# Editing a minibinder against an LprI family lysozyme inhibitor

The target was a lysozyme inhibitor LprI family protein from Nostocales.

Target sequence: MNVCTQLSYQNADQKLNQVYQQLLPKLEKSRRQKLIFAQQAWIKFRDTSCEFEKSRYEQGSIVATVYLTCLEKTTKQRTQQLQEYLKPDP

Starting binder sequence: SSSRRRRIRREWRRFLRRFFKRFGKEGAKVLVPSTIQSIFLDQVAQALENGVDLESAFNSAASYMSPELQEVFKEFLKEVKESS

The predicted pose of the binder on its target:
Amino acid sequence: MNVCTQLSYQNADQKLNQVYQQLLPKLEKSRRQKLIFAQQAWIKFRDTSCEFEKSRYEQGSIVATVYLTCLEKTTKQRTQQLQEYLKPDP
Amino acid sequence: SSSRRRRIRREWRRFLRRFFKRFGKEGAKVLVPSTIQSIFLDQVAQALENGVDLESAFNSAASYMSPELQEVFKEFLKEVKESS
């Protein structure tokens, strides 16, 4: 288990949550449900994708590191996607 | 009545956030990521505002989670019911 990898994922998760919480109340009510559903589907996709990536390895601390690194990377990518919705319209 | 529903949503979000913080500090083995907590709280709050009963709201909000996390939220539901 790598404590630094776990903290890196937690930081990425907290940032995504901050952006999500900024975005959600700016949306009209009908769009809020769509964002919530999109986030739920994204979590399922992320978790299963990272389980797939982890399955390349049989055991040891590398398995946890691979999984947490995958979670961090995909979470950072999602944050960037949601940040695009916070930008003002041209 | 719409202002009452918004107040109920804020009170439920505040209550649930404090409960998750306490639950995690008191030795829960599984950390619930902040994004999962927020999405869960938002989904439950919306369901309650629409008149869905508490248990149905929890089950629906937890349905996309791993079995391990679903058990964490199921135990949390028991605590909420016993606290009210």
């Amino acid at each position: 288990m790598n404590v630094c990898t776990q903290l890196s994922y937690q930081n990425a998760d907290q940032k995504l949550n901050q952006v999500y919480q900024q975005l959600l109340p700016k949306l009209e009510k009908s769009r809020r449900q769509k964002l919530i559903f999109a986030q739920q589907a994204w979590i399922k996709f992320r978790d299963t994708s990272c389980e797939f990536e982890k399955s390349r390895y049989e055991q040891g601390s590398i398995v946890a590191t691979v999984y947490l690194t995958c979670l961090e990377k995909t979470t950072k990518q999602r944050t960037q996607q949601l940040q695009e919705y916070l930008k003002p319209d041209p | 009545s719409s202002s009452r529903r918004r107040r109920i949503r804020r009170e439920w979000r505040r209550f649930l956030r404090r409960f998750f913080k306490r639950f995690g500090k008191e030795g829960a083995k599984v950390l619930v990521p902040s994004t999962i907590q927020s999405i869960f709280l938002d989904q439950v709050a919306q369901a309650l505002e629409n008149g869905v009963d508490l248990e149905s709201a929890f089950n629906s909000a937890a349905s996309y989670m791993s079995p391990e996390l679903q058990e964490v939220f199921k135990e949390f539901l028991k605590e909420v019911k016993e606290s009210s």

All structures and changes in binding described here came from computation, not from experiment.

## 1. Ser38Asn

Ser38Asn, in the binder's third helix, was predicted to diminish binding relative to the starting design, which served as the baseline. The serine had hydrogen-bonded to target Asn17 and Gln21 while resting against target Tyr20. The variant could not be placed reliably on the target, so its contacts were unknown. Asparagine is also polar, but its longer reach may have matched these partners less well.

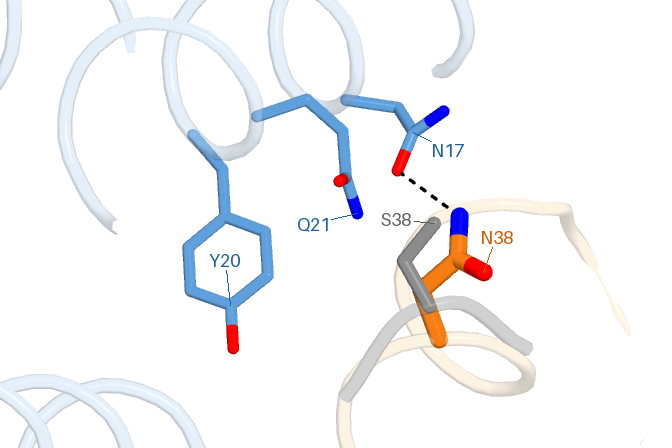
Ser38Asn beside target Asn17, Tyr20 and Gln21, with the old side chain in gray, the new one in orange and target residues in blue. Each close-up shows one of several predicted models, with close polar atoms joined by dashes; some don't hold up in repeat predictions, and the text doesn't count them.

## 2. Pro33Ile

The calculation strongly disfavored Pro33Ile, in the loop leading into the binder's third helix. Proline had only grazed target Tyr9 and Asp13, yet without it no dependable binding arrangement emerged. Such faint contacts did not explain the loss; perhaps the loop had trouble accommodating a larger hydrophobic side chain.

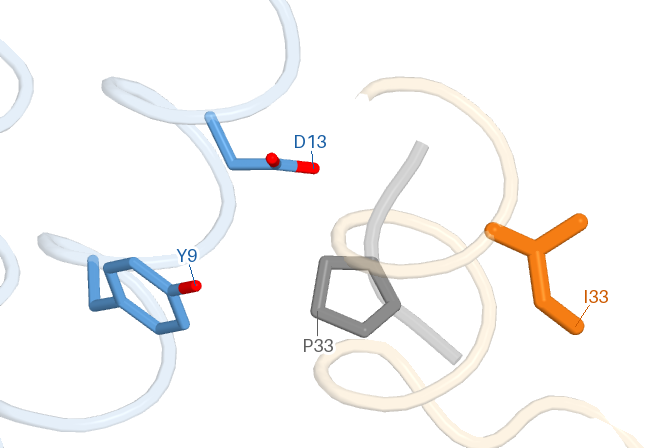
Pro33Ile, overlaid on the baseline's pose, near target Tyr9 and Asp13.

## 3. Leu31Pro and Ser38Glu

With Leu31Pro in its second helix and Ser38Glu in its third, this variant was expected to be a much weaker binder. Binder Leu31 had lightly touched target Gln6 and Gln10, and the new residues' contacts could not be assigned with confidence. Proline may have distorted the helix, or glutamate may have been too long for the serine's site beside target Asn17 and Gln21.

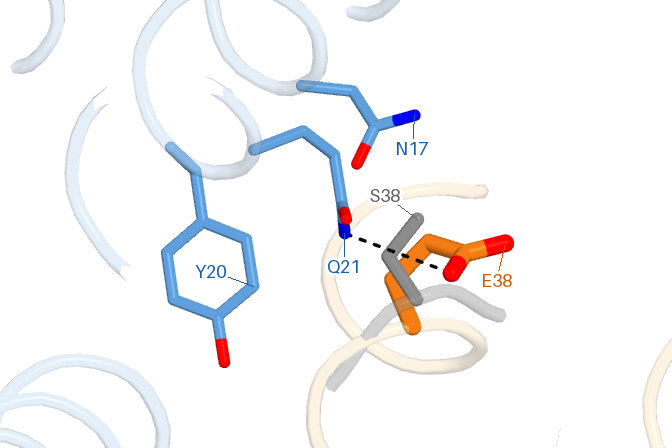
Ser38Glu with target Asn17, Tyr20 and Gln21.

## 4. Ser34Val and Ile39Gln

Ser34Val and Ile39Gln, both in the binder's third helix, were predicted to diminish binding sharply. Binder Ser34 had made a backbone hydrogen bond to target Asp13 and leaned on target Asn17, while binder Ile39 had nestled among target Tyr20, Gln39, Gln40 and Ile43. The variant had no trustworthy pose. Putting a polar amide in the isoleucine's partly hydrophobic niche was a plausible cost, although valine could also have contributed.

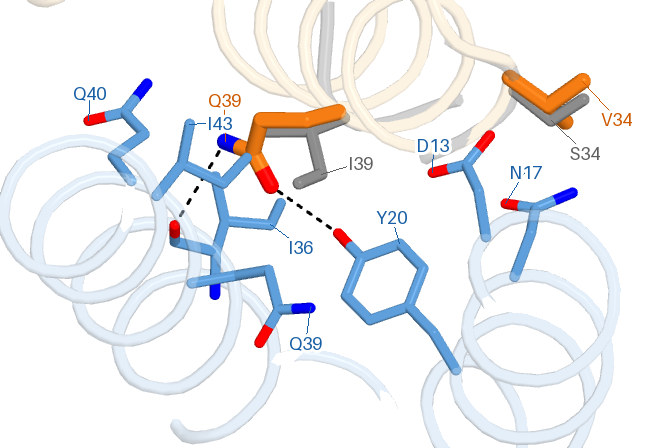
Ile39Gln and Ser34Val with target Asp13, Asn17, Tyr20, Ile36, Gln39, Gln40 and Ile43.

## 5. Ser34Pro and Thr35Ser

Ser34Pro and Thr35Ser, at the start of the binder's third helix, were predicted to boost binding greatly, and both entered the baseline. Proline still lay against target Asn17 but, having no backbone NH, gave up the hydrogen bond to target Asp13. Binder Ser35 kept the threonine's backbone and side-chain hydrogen bonds to that aspartate while shedding its packing against target Asp13, Leu16 and Asn17.

Nearby, binder Lys29, Val30 and Pro33 settled onto target Gln10, Gln6 and Asp13, respectively. Proline often suits the first turn of a helix and may have steadied this segment, but neither edit was tested alone.

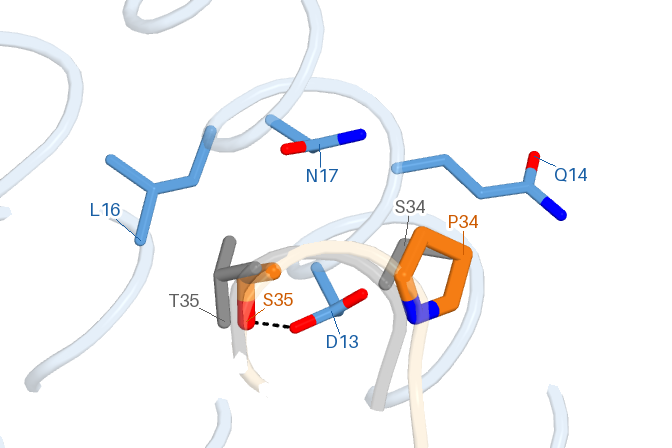
Thr35Ser and Ser34Pro with target Asp13, Gln14, Leu16 and Asn17.

## 6. Ser38Asn

On the new baseline, Ser38Asn was heavily disfavored by the calculation. Asparagine retained the hydrogen bond to target Asn17 but lost the one to target Gln21, along with the packing against target Tyr20. Binder Pro34 also slipped away from target Asn17. In this setting, the compact serine apparently engaged its neighbors better.

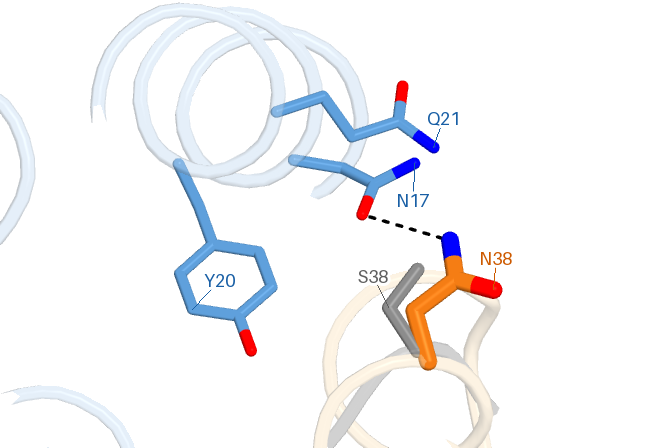
Ser38Asn among target Asn17, Tyr20 and Gln21.

## 7. Pro33Phe and Ser66Asn

Two binder loop edits, Pro33Phe and Ser66Asn, were expected to give a far weaker binder. Phenylalanine lay against target Tyr9, whereas proline had rested on target Asp13. Binder Lys29, Val30 and Ile36 lost their packing against target Gln10, Gln6 and Ile43, respectively. Binder position 66 had no lasting target contact in either form, so displacement by the aromatic ring was the likelier, though unproven, cause.

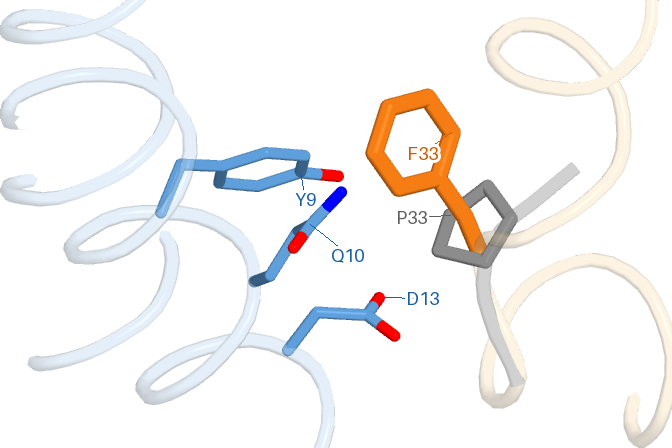
Pro33Phe with target Tyr9, Gln10 and Asp13.

## 8. Gln43Glu

Gln43Glu, midway along the binder's third helix, was predicted to diminish binding. Glutamine had packed against target Ile36 and Gln40, whereas glutamate only brushed those residues and target Phe37. Binder Glu26 gained a hydrogen bond to target Gln6, and binder Ser35 met target Asn17, but these did not compensate. Since the edit changed charge with little change in size, this partly hydrophobic patch probably suited a carboxylate poorly.

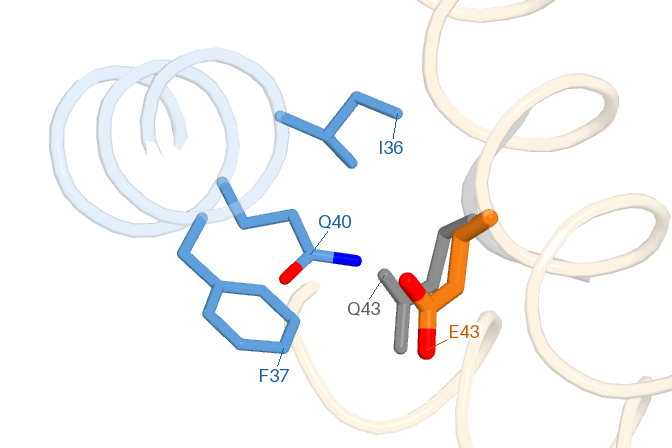
Gln43Glu near target Ile36, Phe37 and Gln40.

## 9. Tyr64Trp

The calculation disfavored Tyr64Trp, in the binder's fourth helix. The larger ring kept its contact with target Gln40 and reached target Ile43, and binder Gln43 gained a hydrogen bond to target Gln40. At the other end of the interface, however, binder Lys29, Val30 and Pro33 stopped packing against target Gln10, Gln6 and Asp13. The extra bulk may have tilted the binder, trading a local gain for distant losses.

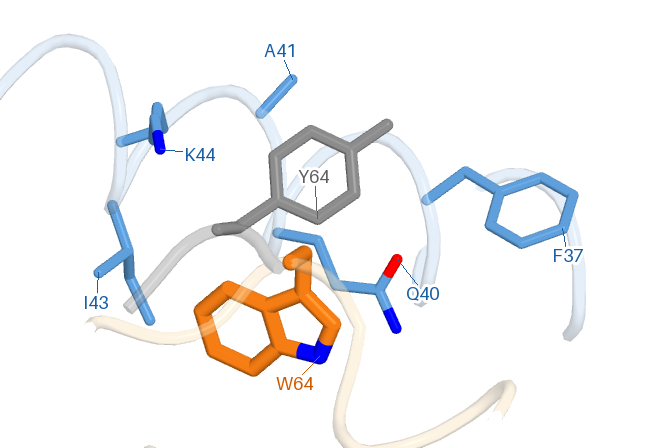
Tyr64Trp with target Phe37, Gln40, Ala41, Ile43 and Lys44.

## 10. Pro33Trp and Tyr64Gln

Combining Pro33Trp with Tyr64Gln was predicted to diminish binding severely. The binder's proline had rested on target Asp13 and its tyrosine on target Gln40, and no reliable complex was obtained once they were replaced. Crowding in the loop would fit the earlier results at binder position 33, but losing the tyrosine ring might also have mattered.

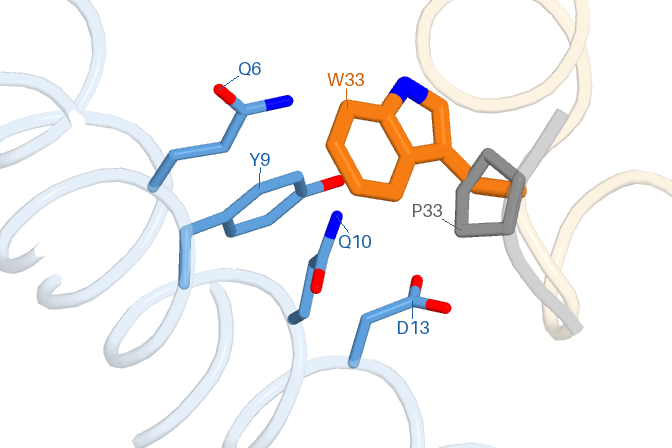
Pro33Trp near target Gln6, Tyr9, Gln10 and Asp13.

## 11. Val30Gly and Pro34Leu

A much weaker binder was expected from Val30Gly, in the second helix, together with Pro34Leu. Valine had packed against target Gln6, while glycine merely skimmed target Gln10. Leucine stayed against target Asn17 and restored the backbone hydrogen bond to target Asp13. Binder Pro33 also reached target Tyr9, and binder Ser35 reached target Leu16 and Asn17. These gains may have been outweighed by the missing valine and a more flexible backbone.

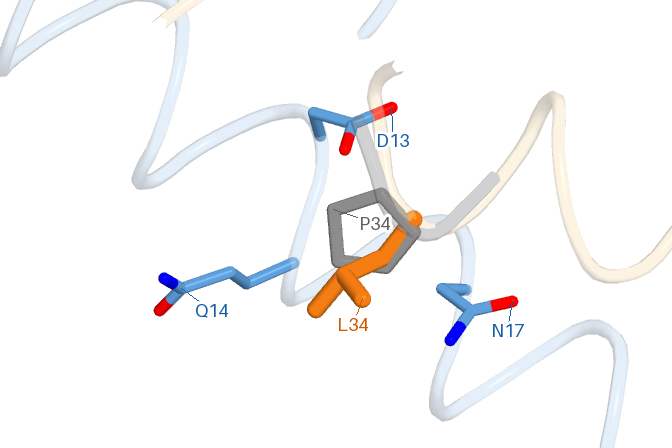
Pro34Leu with target Asp13, Gln14 and Asn17.

## 12. Pro33Thr and Gln46Glu

The calculation favored Pro33Thr paired with Gln46Glu, late in the binder's third helix, and both were carried into the baseline. Threonine packed against target Tyr9 and Asp13 and hydrogen-bonded to the aspartate, a natural partner for a hydroxyl. At binder position 46, packing moved from target Gln33 to target Ile36.

Binder Val30 also reached target Tyr9, and binder Ser35 added hydrogen bonds to the backbone of target Asp13 and Asn17, although binder Lys29 left target Gln10. The small polar threonine offered an attractive explanation, but its share could not be separated from the glutamate's.

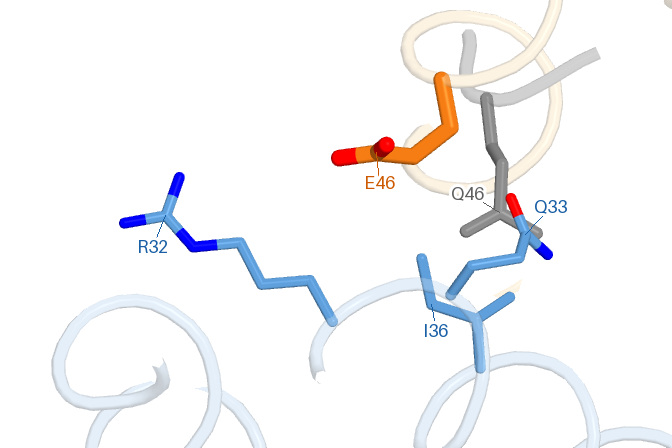
Gln46Glu with target Arg32, Gln33 and Ile36.

## 13. Glu26Asp and Ile36Thr

Glu26Asp and Ile36Thr, in the binder's second and third helices, were predicted to diminish binding substantially. The glutamate had only grazed target Gln6 and Gln10, and aspartate grazed just the former. The isoleucine had packed against target Ile43, which threonine scarcely reached. Binder Val30 lost target Tyr9, and binder Ala61 lost a backbone hydrogen bond to target Gln40, although binder Ile39 gained packing there. Weakening the hydrophobic contact between the two isoleucines seemed the more probable cost.

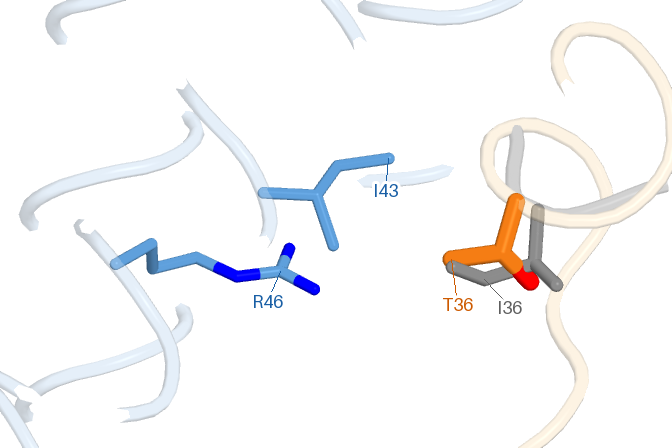
Ile36Thr beside target Ile43 and Arg46.

## 14. Gln43Gly

The Gln43Gly variant was expected to be a stronger binder and became the baseline. Glutamine had been hydrogen-bonding to target Gln33 and resting on target Ile36, whereas glycine hardly touched target Ile36 and Gln40. Binder Ile39, Glu46 and Tyr64 gained packing against target Gln40, Gln33 and Ala41, respectively, while binder Asp42 left target Leu24 and binder Ala61 lost its backbone hydrogen bond to target Gln40. Glycine usually destabilizes a helix, but here removing the side chain may have let its neighbors seat better.

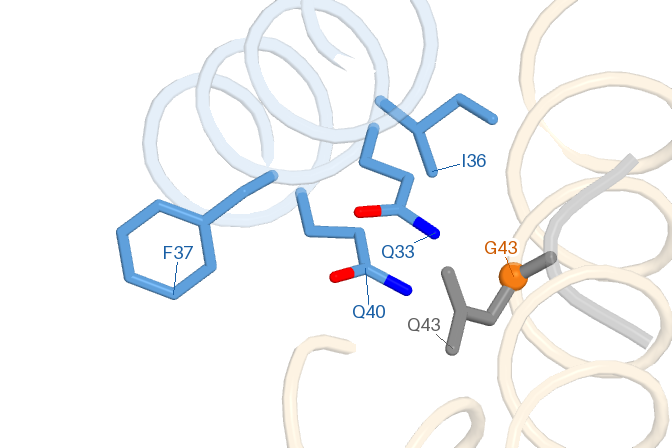
Gln43Gly with target Gln33, Ile36, Phe37 and Gln40.

## 15. Pro34Leu and Ile36Trp

Pro34Leu with Ile36Trp, both early in the binder's third helix, was strongly disfavored by the calculation. Leucine kept the contact with target Asn17, adding target Gln14 and a backbone hydrogen bond to target Asp13, and tryptophan remained against target Ile43. Binder Glu26 and Asp42 gained contacts too, but binder Val30 came away from target Tyr9 and Gln10, and binder Met65 from target Ile43. The larger side chains may have disturbed the packing on either side.

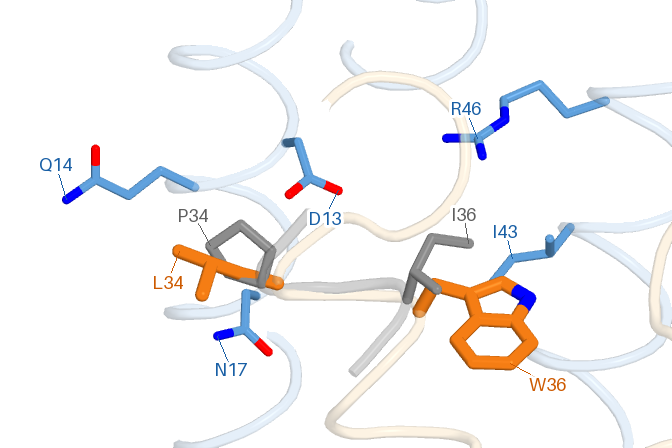
Pro34Leu and Ile36Trp with target Asp13, Gln14, Asn17, Ile43 and Arg46.

## 16. Thr33Arg and Asn50Ile

Thr33Arg in the loop and Asn50Ile in the third helix were expected to make a far weaker binder. Arginine replaced the threonine's hydrogen bond to target Asp13 with a salt bridge and packed against target Tyr9, Gln10 and Asp13. Meanwhile, binder Val30 lost target Tyr9 and Gln10, and binder Ser35 lost its bond to the backbone of target Asp13 while gaining packing on target Leu16 and Asn17. Isoleucine gave up the asparagine's faint contact with target Gln33. Despite its complementary charge, arginine may have pushed its neighbors aside.

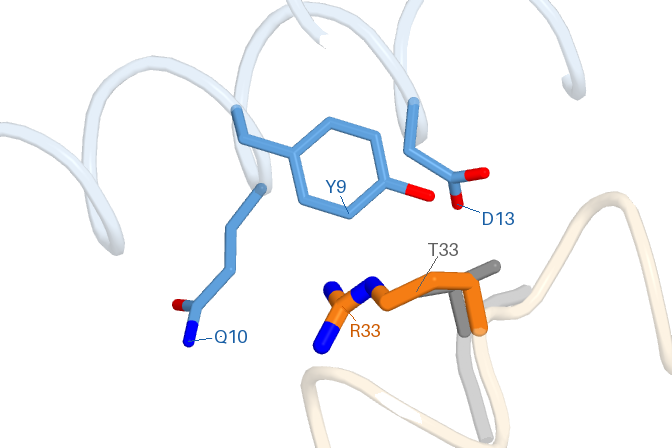
Thr33Arg with target Tyr9, Gln10 and Asp13.

## 17. Ser38Asn

On this baseline, Ser38Asn was predicted to leave binding essentially unchanged, and the serine was retained. Asparagine again kept the hydrogen bond to target Asn17 while losing the contacts with target Gln21 and Tyr20. Unlike in variant 6, nothing was lost elsewhere, which suggested that the cost of this edit depended on the surrounding interface.

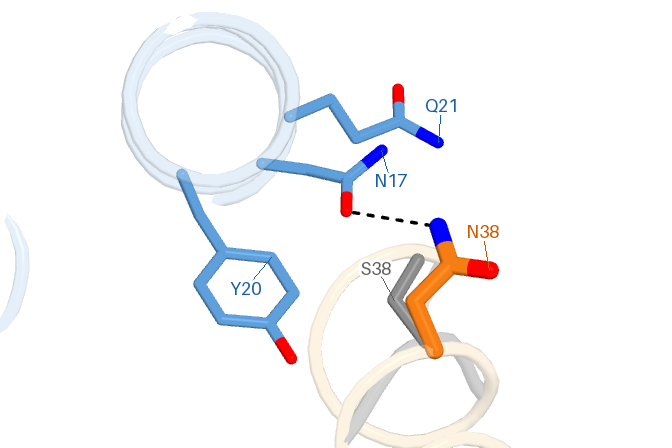
Ser38Asn next to target Asn17, Tyr20 and Gln21.

## 18. Val30Gly and Pro34Ser

Val30Gly with Pro34Ser was predicted to diminish binding. The valine's packing against target Gln6, Tyr9 and Gln10 faded to glancing contact with glycine. Serine stayed against target Asn17 and regained the backbone hydrogen bond to target Asp13, but binder Ser35 lost its bond to the backbone of target Asn17. As in variant 11, reduced packing and added flexibility were both possible causes.

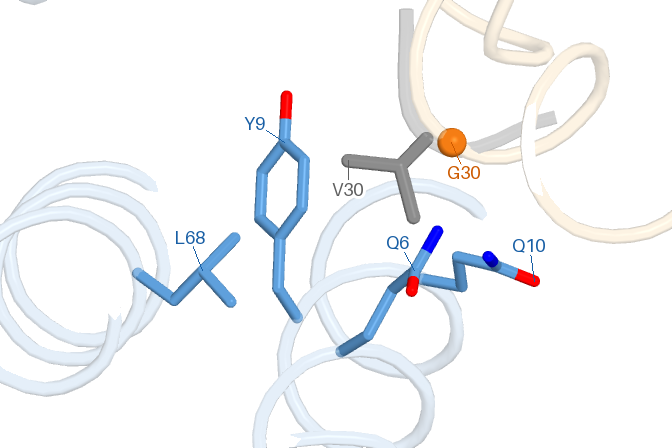
Val30Gly with target Gln6, Tyr9, Gln10 and Leu68.

## The final design and what the predictions favored

The best design was variant 14, carrying Pro33Thr, Ser34Pro, Thr35Ser, Gln43Gly and Gln46Glu. It was expected to be a much stronger binder than the starting design, and its interface was modelled with confidence.

Final binder sequence: SSSRRRRIRREWRRFLRRFFKRFGKEGAKVLVTPSIQSIFLDGVAEALENGVDLESAFNSAASYMSPELQEVFKEFLKEVKESS

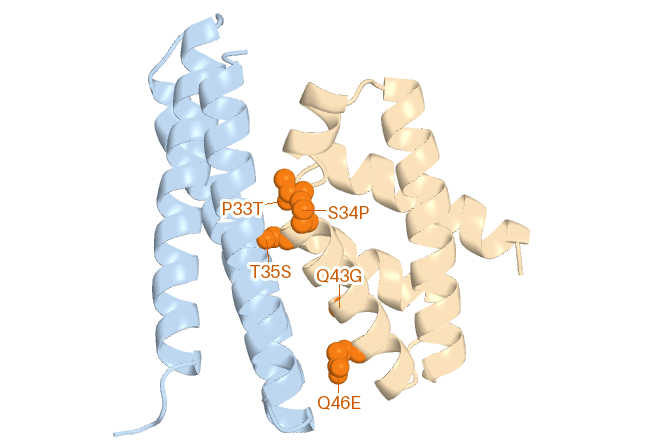
The whole final complex, with the target in pale blue, the binder in pale orange and side chains that differ from the start as orange spheres.

Around target Asp13 and Asn17, the predictions favored small hydroxyl-bearing residues flanking a rigid helix start: binder Thr33, Pro34 and Ser35, all of which arrived in paired edits. Binder Ser38 extended this polar network to target Gln21, with asparagine tolerated in only one background. Farther along, binder Asp42 and Glu46 hydrogen-bonded to target Tyr20 and Gln33, respectively.

The favored designs also kept nonpolar packing: binder Val30 against target Gln6, Tyr9 and Gln10; binder Ile36, Ile39 and Met65 around target Ile43; and the ring of binder Tyr64 against target Phe37, Gln40 and Ala41. At binder position 43, single edits favored glycine over glutamine, and glutamine over glutamate.

The predictions argued against large side chains at binder position 33 and tryptophan at 64. On the less direct evidence of paired edits, they also argued against removing binder Val30 or Pro34, or making binder Ile36 or Ile39 polar. Overall, they favored compact polar groups facing target Asp13 and Asn17 and hydrophobic side chains around target Ile43, none so large that it displaced its neighbors.